Substitutions in a helical minibinder against a ribosomal subunit interface protein

The target is a ribosomal subunit interface protein from Candidatus Woesebacteria, possibly just one domain: MKIDIKTKDLEITEYIQKLVQKKLVSKIDRVTKNLTDDEKKATLRLKKRSRWGFRVNLSMWLPGKHHIFSEEIHKDLQSALVNLREEVISQIKEYKEKHNK

The starting binder has 94 residues: QEEEEEEEEEMEFLESIMDELFDLDDDVDDEAVDQLFQSYLQKFEEQFGSEAAEELEEAFESGSPSSPAASLFSFMKRYRRLRRRYRRRLEEEQ

Structure prediction before any mutation:
Amino acid sequence: MKIDIKTKDLEITEYIQKLVQKKLVSKIDRVTKNLTDDEKKATLRLKKRSRWGFRVNLSMWLPGKHHIFSEEIHKDLQSALVNLREEVISQIKEYKEKHNK
Amino acid sequence: QEEEEEEEEEMEFLESIMDELFDLDDDVDDEAVDQLFQSYLQKFEEQFGSEAAEELEEAFESGSPSSPAASLFSFMKRYRRLRRRYRRRLEEEQ
């Protein structure tokens, strides 16, 4: 997939890029193998919250101008990305059911 | 070709809204978010015209959206539910 990573109050380190690839991108690609990278464009937004934890959200576009959005808050970044992934995959499955009749 | 450019502009419009909402503090109340959503609907009409804005409202009322503009209403409805969920979680952890 094509993913644009935007951050606030958080540096995009090699660790974060690998974490996003491993926990989010690769899993979404697995359930969208039938789509080209141009057909699954996403923006991932990450920030460190002032009091505690992280806010992450994903905006993703699928064929037919279908929009997927999810947002998660968690004390640790990996858990936030995993929770985000699970919600996004759920919405992808609903999309597939509506478009695979 | 014109329709593809307009659809890309609508997608960019929605992404810019998400940038602004992402920058909001966690403690911004629901009323302030609703006012922002109303301003976004007004900006949408100014940029894409009243016909597009009417189609957006009709798609929302029918519950059958199939365009980037219709995604905006679906997103706004979902986003408000997400913020209420976050507010409850924050209260529980205090």
């Amino acid at each position: 997939m094509k993913i644009d990573i935007k951050t606030k109050d958080l540096e995009i380190t090699e660790y974060i890029q690998k974490l996003v690839q491993k926990k989010l991108v690769s899993k979404i690609d697995r359930v969208t193998k039938n789509l080209t990278d141009d057909e699954k464009k996403a923006t991932l937004r990450l920030k460190k919250r002032s009091r505690w934890g992280f806010r992450v959200n994903l905006s993703m576009w699928l064929p037919g101008k279908h929009h997927i959005f999810s947002e998660e808050i968690h004390k640790d970044l990996q858990s936030a990305l995993v929770n985000l992934r699970e919600e996004v995959i759920s919405q992808i499955k609903e999309y597939k059911e509506k478009h695979n009749k | 070709q014109e329709e593809e450019e307009e659809e890309e502009e609508e997608m960019e419009f929605l992404e810019s809204i998400m940038d602004e909402l992402f920058d909001l503090d966690d403690d911004v109340d629901d009323e302030a978010v609703d006012q922002l959503f109303q301003s976004y609907l007004q900006k949408f009409e100014e940029q894409f015209g009243s016909e597009a804005a009417e189609e957006l409202e009709e798609a929302f009322e029918s519950g059958s959206p199939s365009s980037p503009a219709a995604s905006l209403f679906s997103f706004m409805k979902r986003y408000r539910r997400l913020r209420r969920r976050y507010r409850r979680r924050l209260e529980e952890e205090q």

The site is mostly β-strand. It presents the target's basic K6, K8, R45, K47 and R55, a ring-rich patch of W61, H67 and F69, and the acidic E71 and E72, with R49, W52 and K65 in nearby loops. The binder lays its acidic helix 1 across the basic residues and the rings, while its helix 4 runs from the rings toward target I73 and W52. All structures and binding outcomes here are computed predictions, not measurements. Each variant is compared with the parent sequence, the best design so far.

1. E7K+Y79D. Binder E7 forms a salt bridge with target K65, and Y79 rests against target F69. I'd call this variant a loser for predicted binding. K7 now faces a like charge, and D79 trades the ring contact for a salt bridge to target R55, close to the negative E71. The pose shifts, taking binder F22 off target R55 and N57. Either substitution could be responsible, and neither is kept.

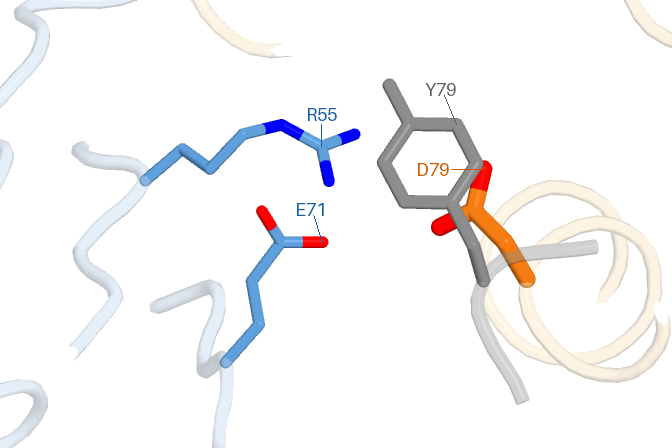
Y79D near target R55 and E71, with the old binder laid onto the new pose, the old side chain gray, the new one orange and target residues blue. Here and below, any dashes link polar atoms that lie close in one sampled model; some don't hold up in repeat predictions, and the text doesn't count them.

2. F22Y+R85K+Q94F. Binder F22, in helix 1, nestles among target R45, L46, K47, R55 and N57. R85 pairs with target E72, and the terminal Q94 grazes target R51. With these substitutions, expected affinity is lower, and the parent sequence stays. The variant cannot be placed reliably on the target, so there are no contacts to explain the loss.

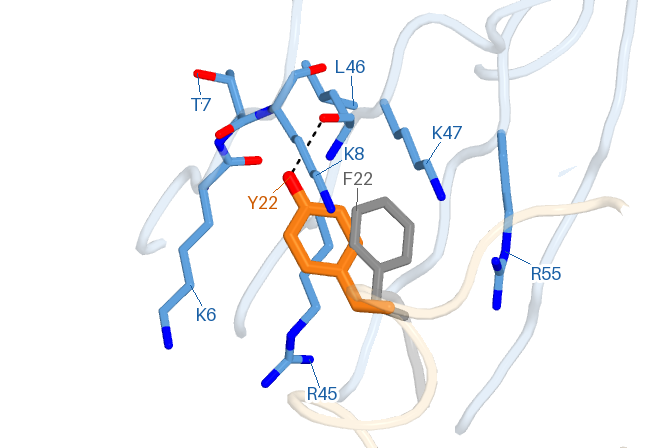
F22Y with surrounding target residues, including K8, R45, K47 and R55.

3. E2S+M11Q+M18E. Binder E2 makes no lasting contact, M11 lies on target W61, and M18 covers target S59, H67 and F69. Predicted affinity improves, making this the parent sequence. S2 stays free and Q11 still lies on W61. E18 keeps the F69 contact while adding a salt bridge to target R45 and hydrogen bonds to S59 and H67, and binder E15 switches its salt bridge from target R45 to K6. A carboxylate plausibly suits these polar partners better than methionine, though no variant isolates it.

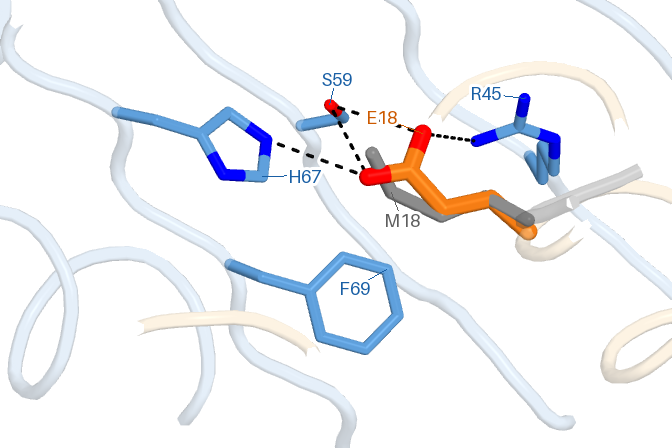
M18E among target R45, S59, H67 and F69.

4. V28A+Y86I+R89Q. Binder V28 sits in a loop without a regular partner. In helix 4, Y86 touches target I73 and R89 brushes target N83. The predicted effect on binding is favorable, and all three are carried forward. In a shifted pose, I86 meets both target E71 and I73, Q89 hydrogen-bonds to the I73 backbone, and A28 remains free. Smaller side chains may let helix 4 settle against this strand.

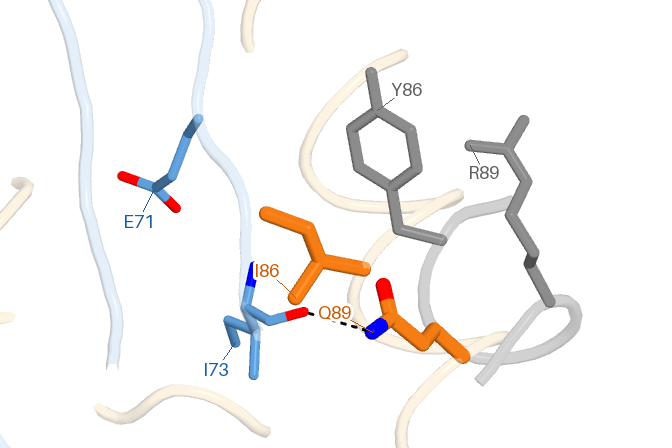
Y86I and R89Q beside target E71 and I73, with the old binder laid onto the new pose.

5. E9A+F22S+S71A. Binder E9 has no partner, F22 fills its five-residue niche on the target, and S71 skims target W61 and K65. This variant is one to drop, with far weaker predicted binding. A71 gains contact with W61, but S22 makes only a hydrogen bond to target N57. Losing the ring's broad contact is the likeliest cause.

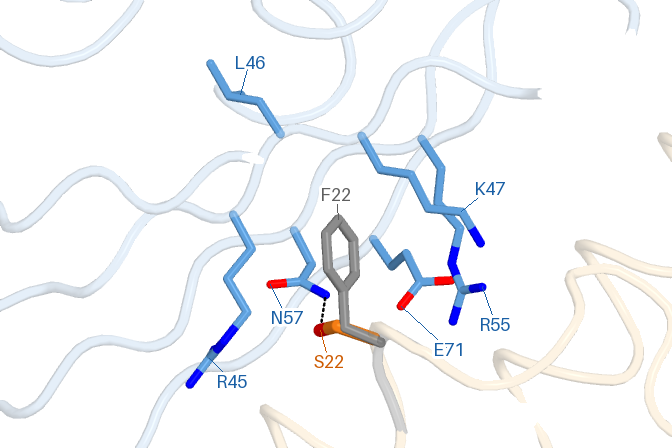
F22S amid target residues including R45, K47, R55 and N57.

6. E12R+F22S+L82I. Binder E12 is unengaged, F22 occupies its niche, and L82 lies along target F69, S70 and E71. Modelled binding goes down against the parent sequence, which stands. R12 touches nothing consistently and I82 keeps leucine's partners, while S22 again reaches only target N57. Two losses with different companions point toward the serine.

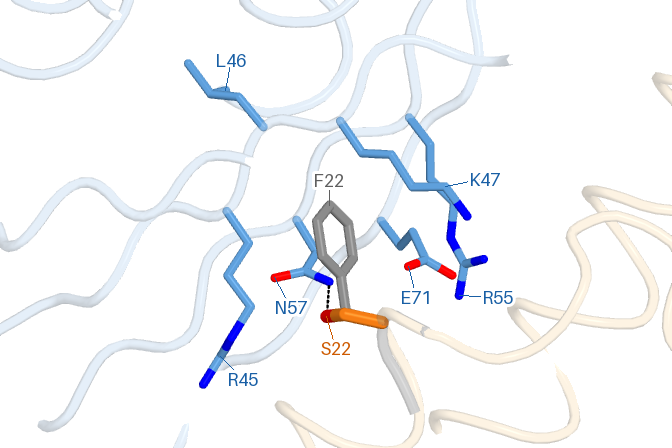
F22S with target R45, L46, K47, R55, N57 and E71.

7. E15A+F22H. Binder E15 bridges to target K6 and makes a backbone hydrogen bond with R45, but sits near the acidic target D4. F22 spans the strands carrying target R45 and R55. I'd count this pair as a loss for predicted binding, so it is set aside. A15 hardly reaches R45, and H22 keeps target R45, L46 and K47 but loses R55 and N57. Both the missing charge and the smaller, more polar ring probably cost something.

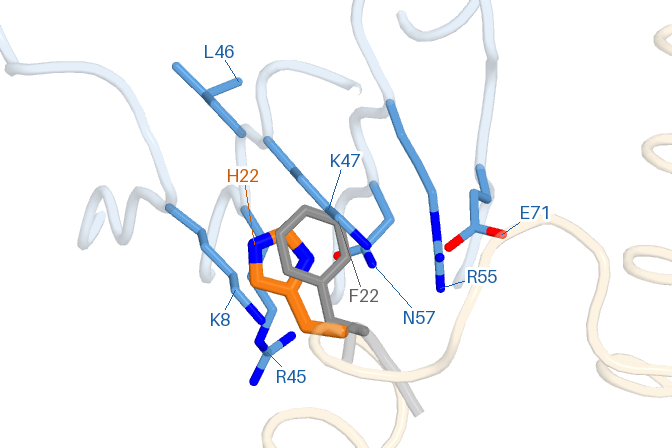
F22H amid target residues including R45, L46, K47 and R55.

8. E15D+L82I. Binder E15 again starts between target K6 and D4, and L82 along target F69, S70 and E71. Once these are in the sequence, expected affinity is higher, and both are kept. D15 bridges to both target K6 and R45 and no longer crowds D4, so the shorter acid seems better placed. I82 lets go of target E71, which gains a salt bridge with binder R83. The credit could belong to either substitution or both.

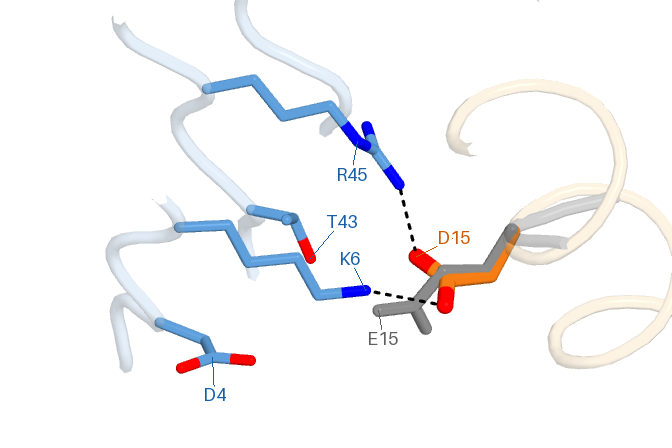
E15D near target D4, K6, T43 and R45.

9. E7W+F22I+F75Y. Binder E7 leans on target K65, F22 sits in its niche, and F75 meets target F69. Predicted affinity is severely compromised, and the parent sequence stays. W7 adds target W61 and Y75 adds H67, but I22 loses its fit against target L46, R55 and N57, despite keeping its backbone hydrogen bonds. Hydrophobicity alone apparently cannot replace a flat ring here.

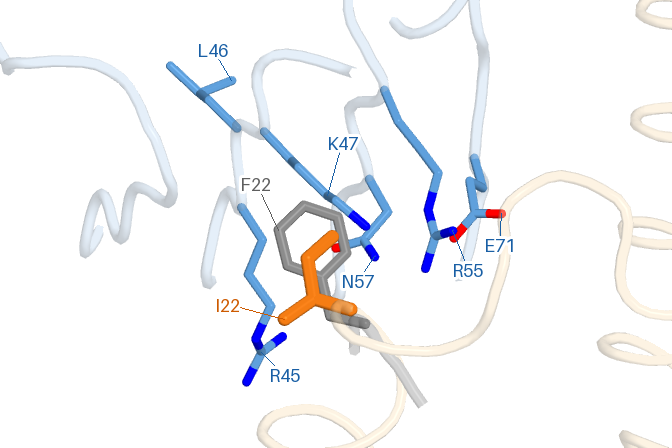
F22I amid target residues including R45, K47, R55 and N57.

10. E7D+F75Y. Binder E7 touches target K65, and F75, in helix 4, touches target F69. The computed effect on binding is unfavorable, and neither is kept. D7 gains a salt bridge to K65 and Y75 again adds target H67, so the contacts do not explain the result. An unsatisfied tyrosine hydroxyl or aspartate's weaker helix propensity might.

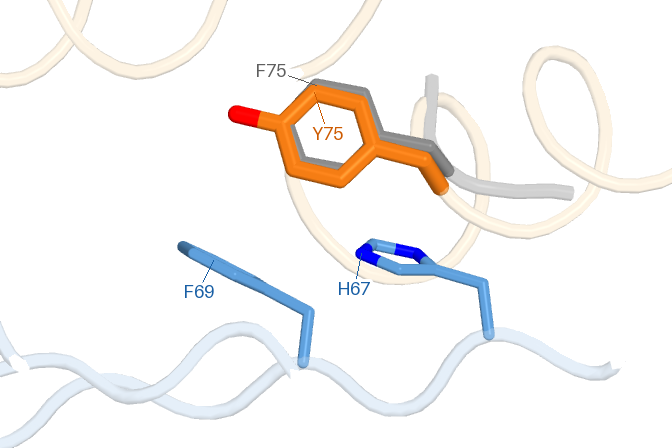
F75Y beside target H67 and F69.

11. L21F+F22V+D26E. Binder L21 makes a backbone hydrogen bond with target R55, and F22 fills the neighboring niche. D26, in the following loop, bridges to target R49 and R55. This variant is discarded, as it is predicted to bind much worse. E26 keeps both bridges, but F21 only grazes R55 and V22 rests on target R45 alone. Binder D15 also loses target K6 and R45, suggesting that helix 1 has loosened.

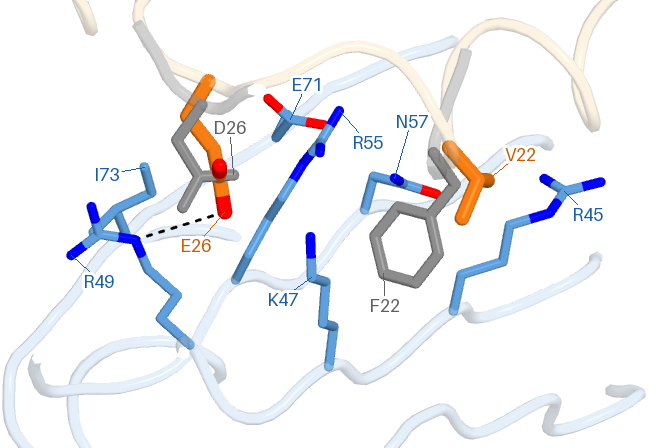
F22V and D26E with target residues including R45, K47, R49 and R55.

12. E18R+E93K. Binder E18 engages target R45, S59, H67 and F69, while E93, late in helix 4, lies against target W52. Predicted binding falls sharply, leaving the parent sequence in place. R18 keeps S59 and F69 but loses R45 and H67, and K93 leaves W52. Binder D15 loses its bridge to target K6 too. A positive charge beside target R45 probably upsets the whole polar network.

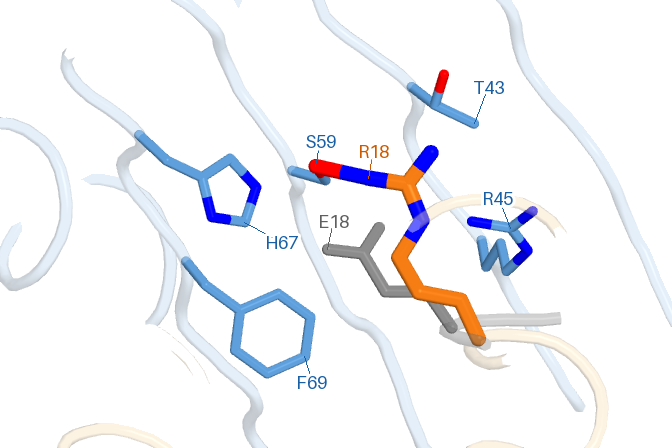
E18R among target T43, R45, S59, H67 and F69.

13. L21D+L90Y. Binder L21 holds target R55 through a backbone hydrogen bond, and L90 sits against target W52 and I73. I'd call this a heavy loser for predicted binding, and it goes no further. D21 bridges to R55 but lies near the negative target E71, much as D79 did. Y90 abandons both hydrophobic partners and merely brushes target R49 and R51. The new ion pair seems poor compensation for that packing.

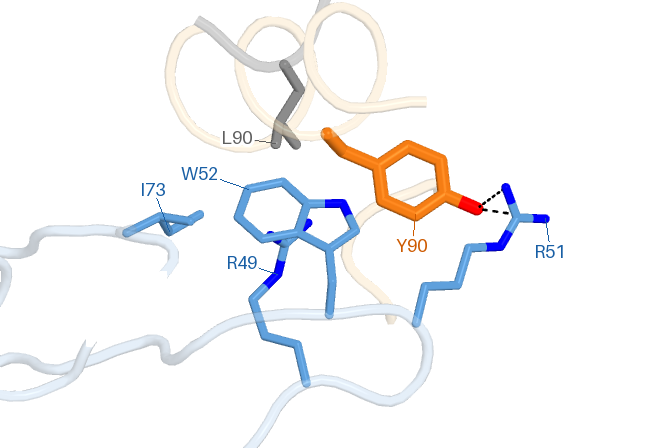
L90Y near target R49, R51, W52 and I73.

14. L14H+E18A+L90K. Binder L14 covers target W61 and H67, E18 links target R45, S59 and H67, and L90 meets target W52 and I73. With all three replaced, expected affinity is much lower, so the parent sequence stands. H14 retains only W61, A18 makes just glancing contacts, and K90 disengages. Binder D15 also loses both salt bridges. With damage in three places, the blame cannot be divided.

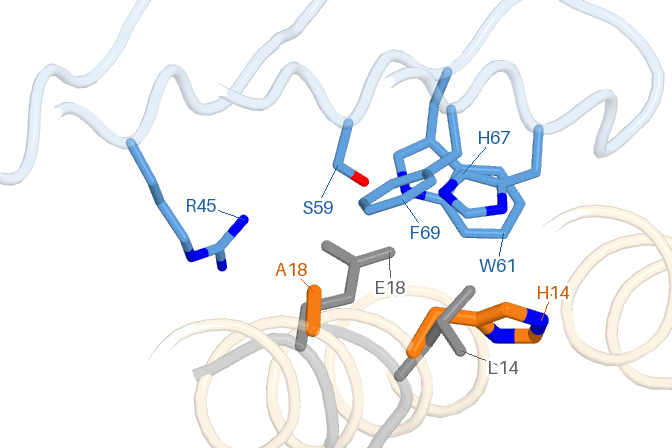
E18A and L14H with target R45, S59, W61, H67 and F69.

15. E7T+E10Q+E18D. Binder E7 touches target K65, E10 just reaches it, and E18 bridges to target R45. Predicted affinity is badly compromised, and none is kept. T7 hydrogen-bonds to K65, while Q10 loses touch. D18 keeps target S59, H67 and F69 but not R45, and binder D15 again loses target K6 and R45. Aspartate looks too short here, although removing two other acids may contribute.

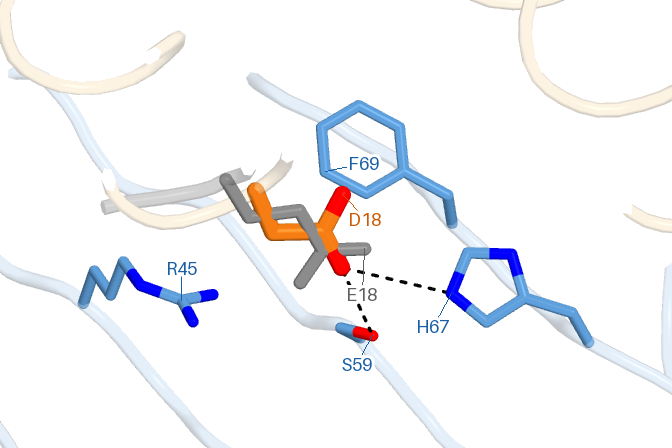
E18D among target R45, S59, H67 and F69.

16. L24V+S74N. Binder L24, just after helix 1, makes a backbone hydrogen bond with target R55, and S74 in helix 4 has no regular partner. The predicted effect on binding is favorable, and this becomes the parent sequence. V24 keeps the bond and N74 stays free. Binder D23 gains contact with target K8, while F22 loses its backbone bond to R55. These small changes do not explain the gain, which may come from the binder's own conformation.

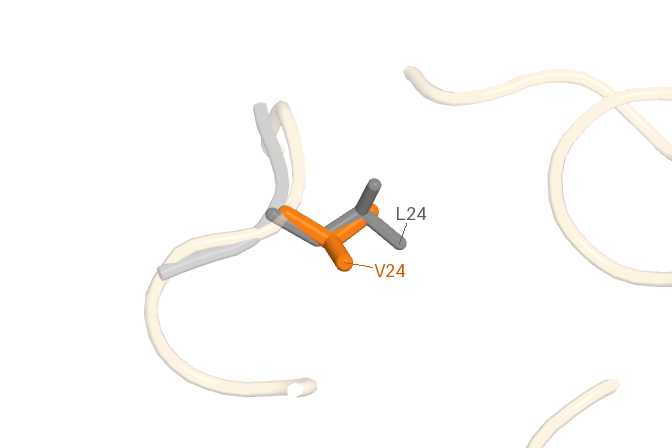
L24V, with no target residue close enough to be drawn.

17. D25S+F75M+R83P. Binder D25 grazes target R55, F75 meets target F69, and R83 bridges to target E71 while lying near the positive R55. This variant is dropped, with far poorer predicted binding. M75 touches target H67 and F69, but S25 and P83 have no lasting partners. Besides removing a salt bridge, a proline within helix 4 probably distorts it.

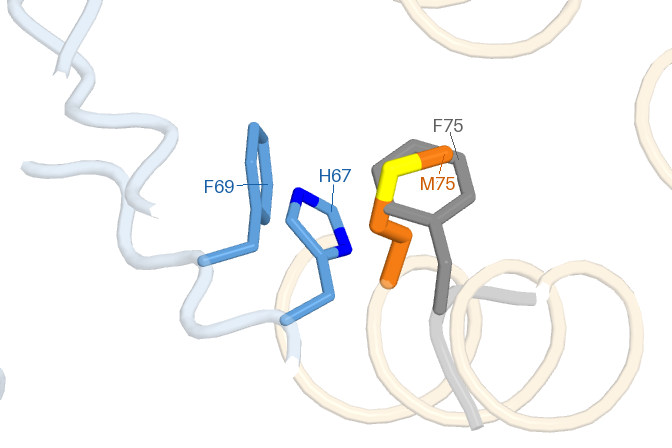
F75M beside target H67 and F69.

The best design is variant 16, which carries E2S+M11Q+E15D+M18E+L24V+V28A+S74N+L82I+Y86I+R89Q. Its modelled interface is confident, and it is predicted to bind far better than the starting design: QSEEEEEEEEQEFLDSIEDELFDVDDDADDEAVDQLFQSYLQKFEEQFGSEAAEELEEAFESGSPSSPAASLFNFMKRYRRIRRRIRRQLEEEQ

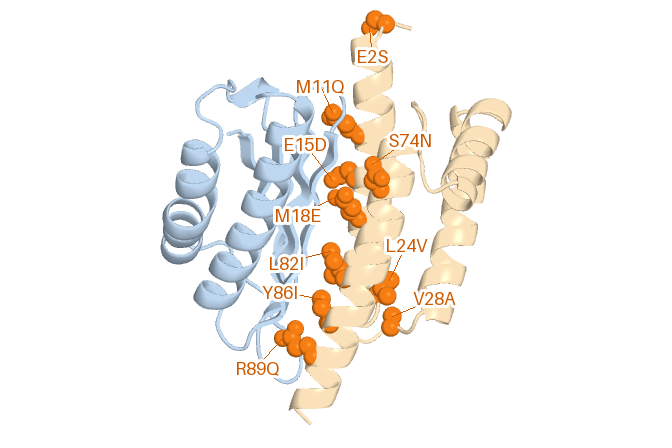
The final complex, with the target pale blue, the binder pale orange and side chains that differ from the start as orange spheres.

The predictions favor a binder that meets the target's basic strands with acids of the right length: aspartate at 15 and 19 for target K6 and R45, and glutamate at 18 to reach R45, S59 and H67 together. Binder D23 and D26 extend this pairing to target K8, R49 and R55. Phenylalanine is favored at 22, where its flat ring can lie among the long arginine and lysine side chains. Every variant replacing it fares worse, though each carries other substitutions too.

Elsewhere the predictions favor mostly nonpolar cover: binder L14 on target W61 and H67, F75, Y79 and I82 around target F69, and I86 and L90 toward target I73 and W52. Binder R83 and R85 pair with target E71 and E72, and Q89 bonds to the I73 backbone. The things to avoid appear to be a short or positive side chain at 18, an acid at 21 or 79 near target E71, tyrosine or lysine at 90, and proline within helix 4. Extra peripheral contacts do not seem to make up for losing the central ones.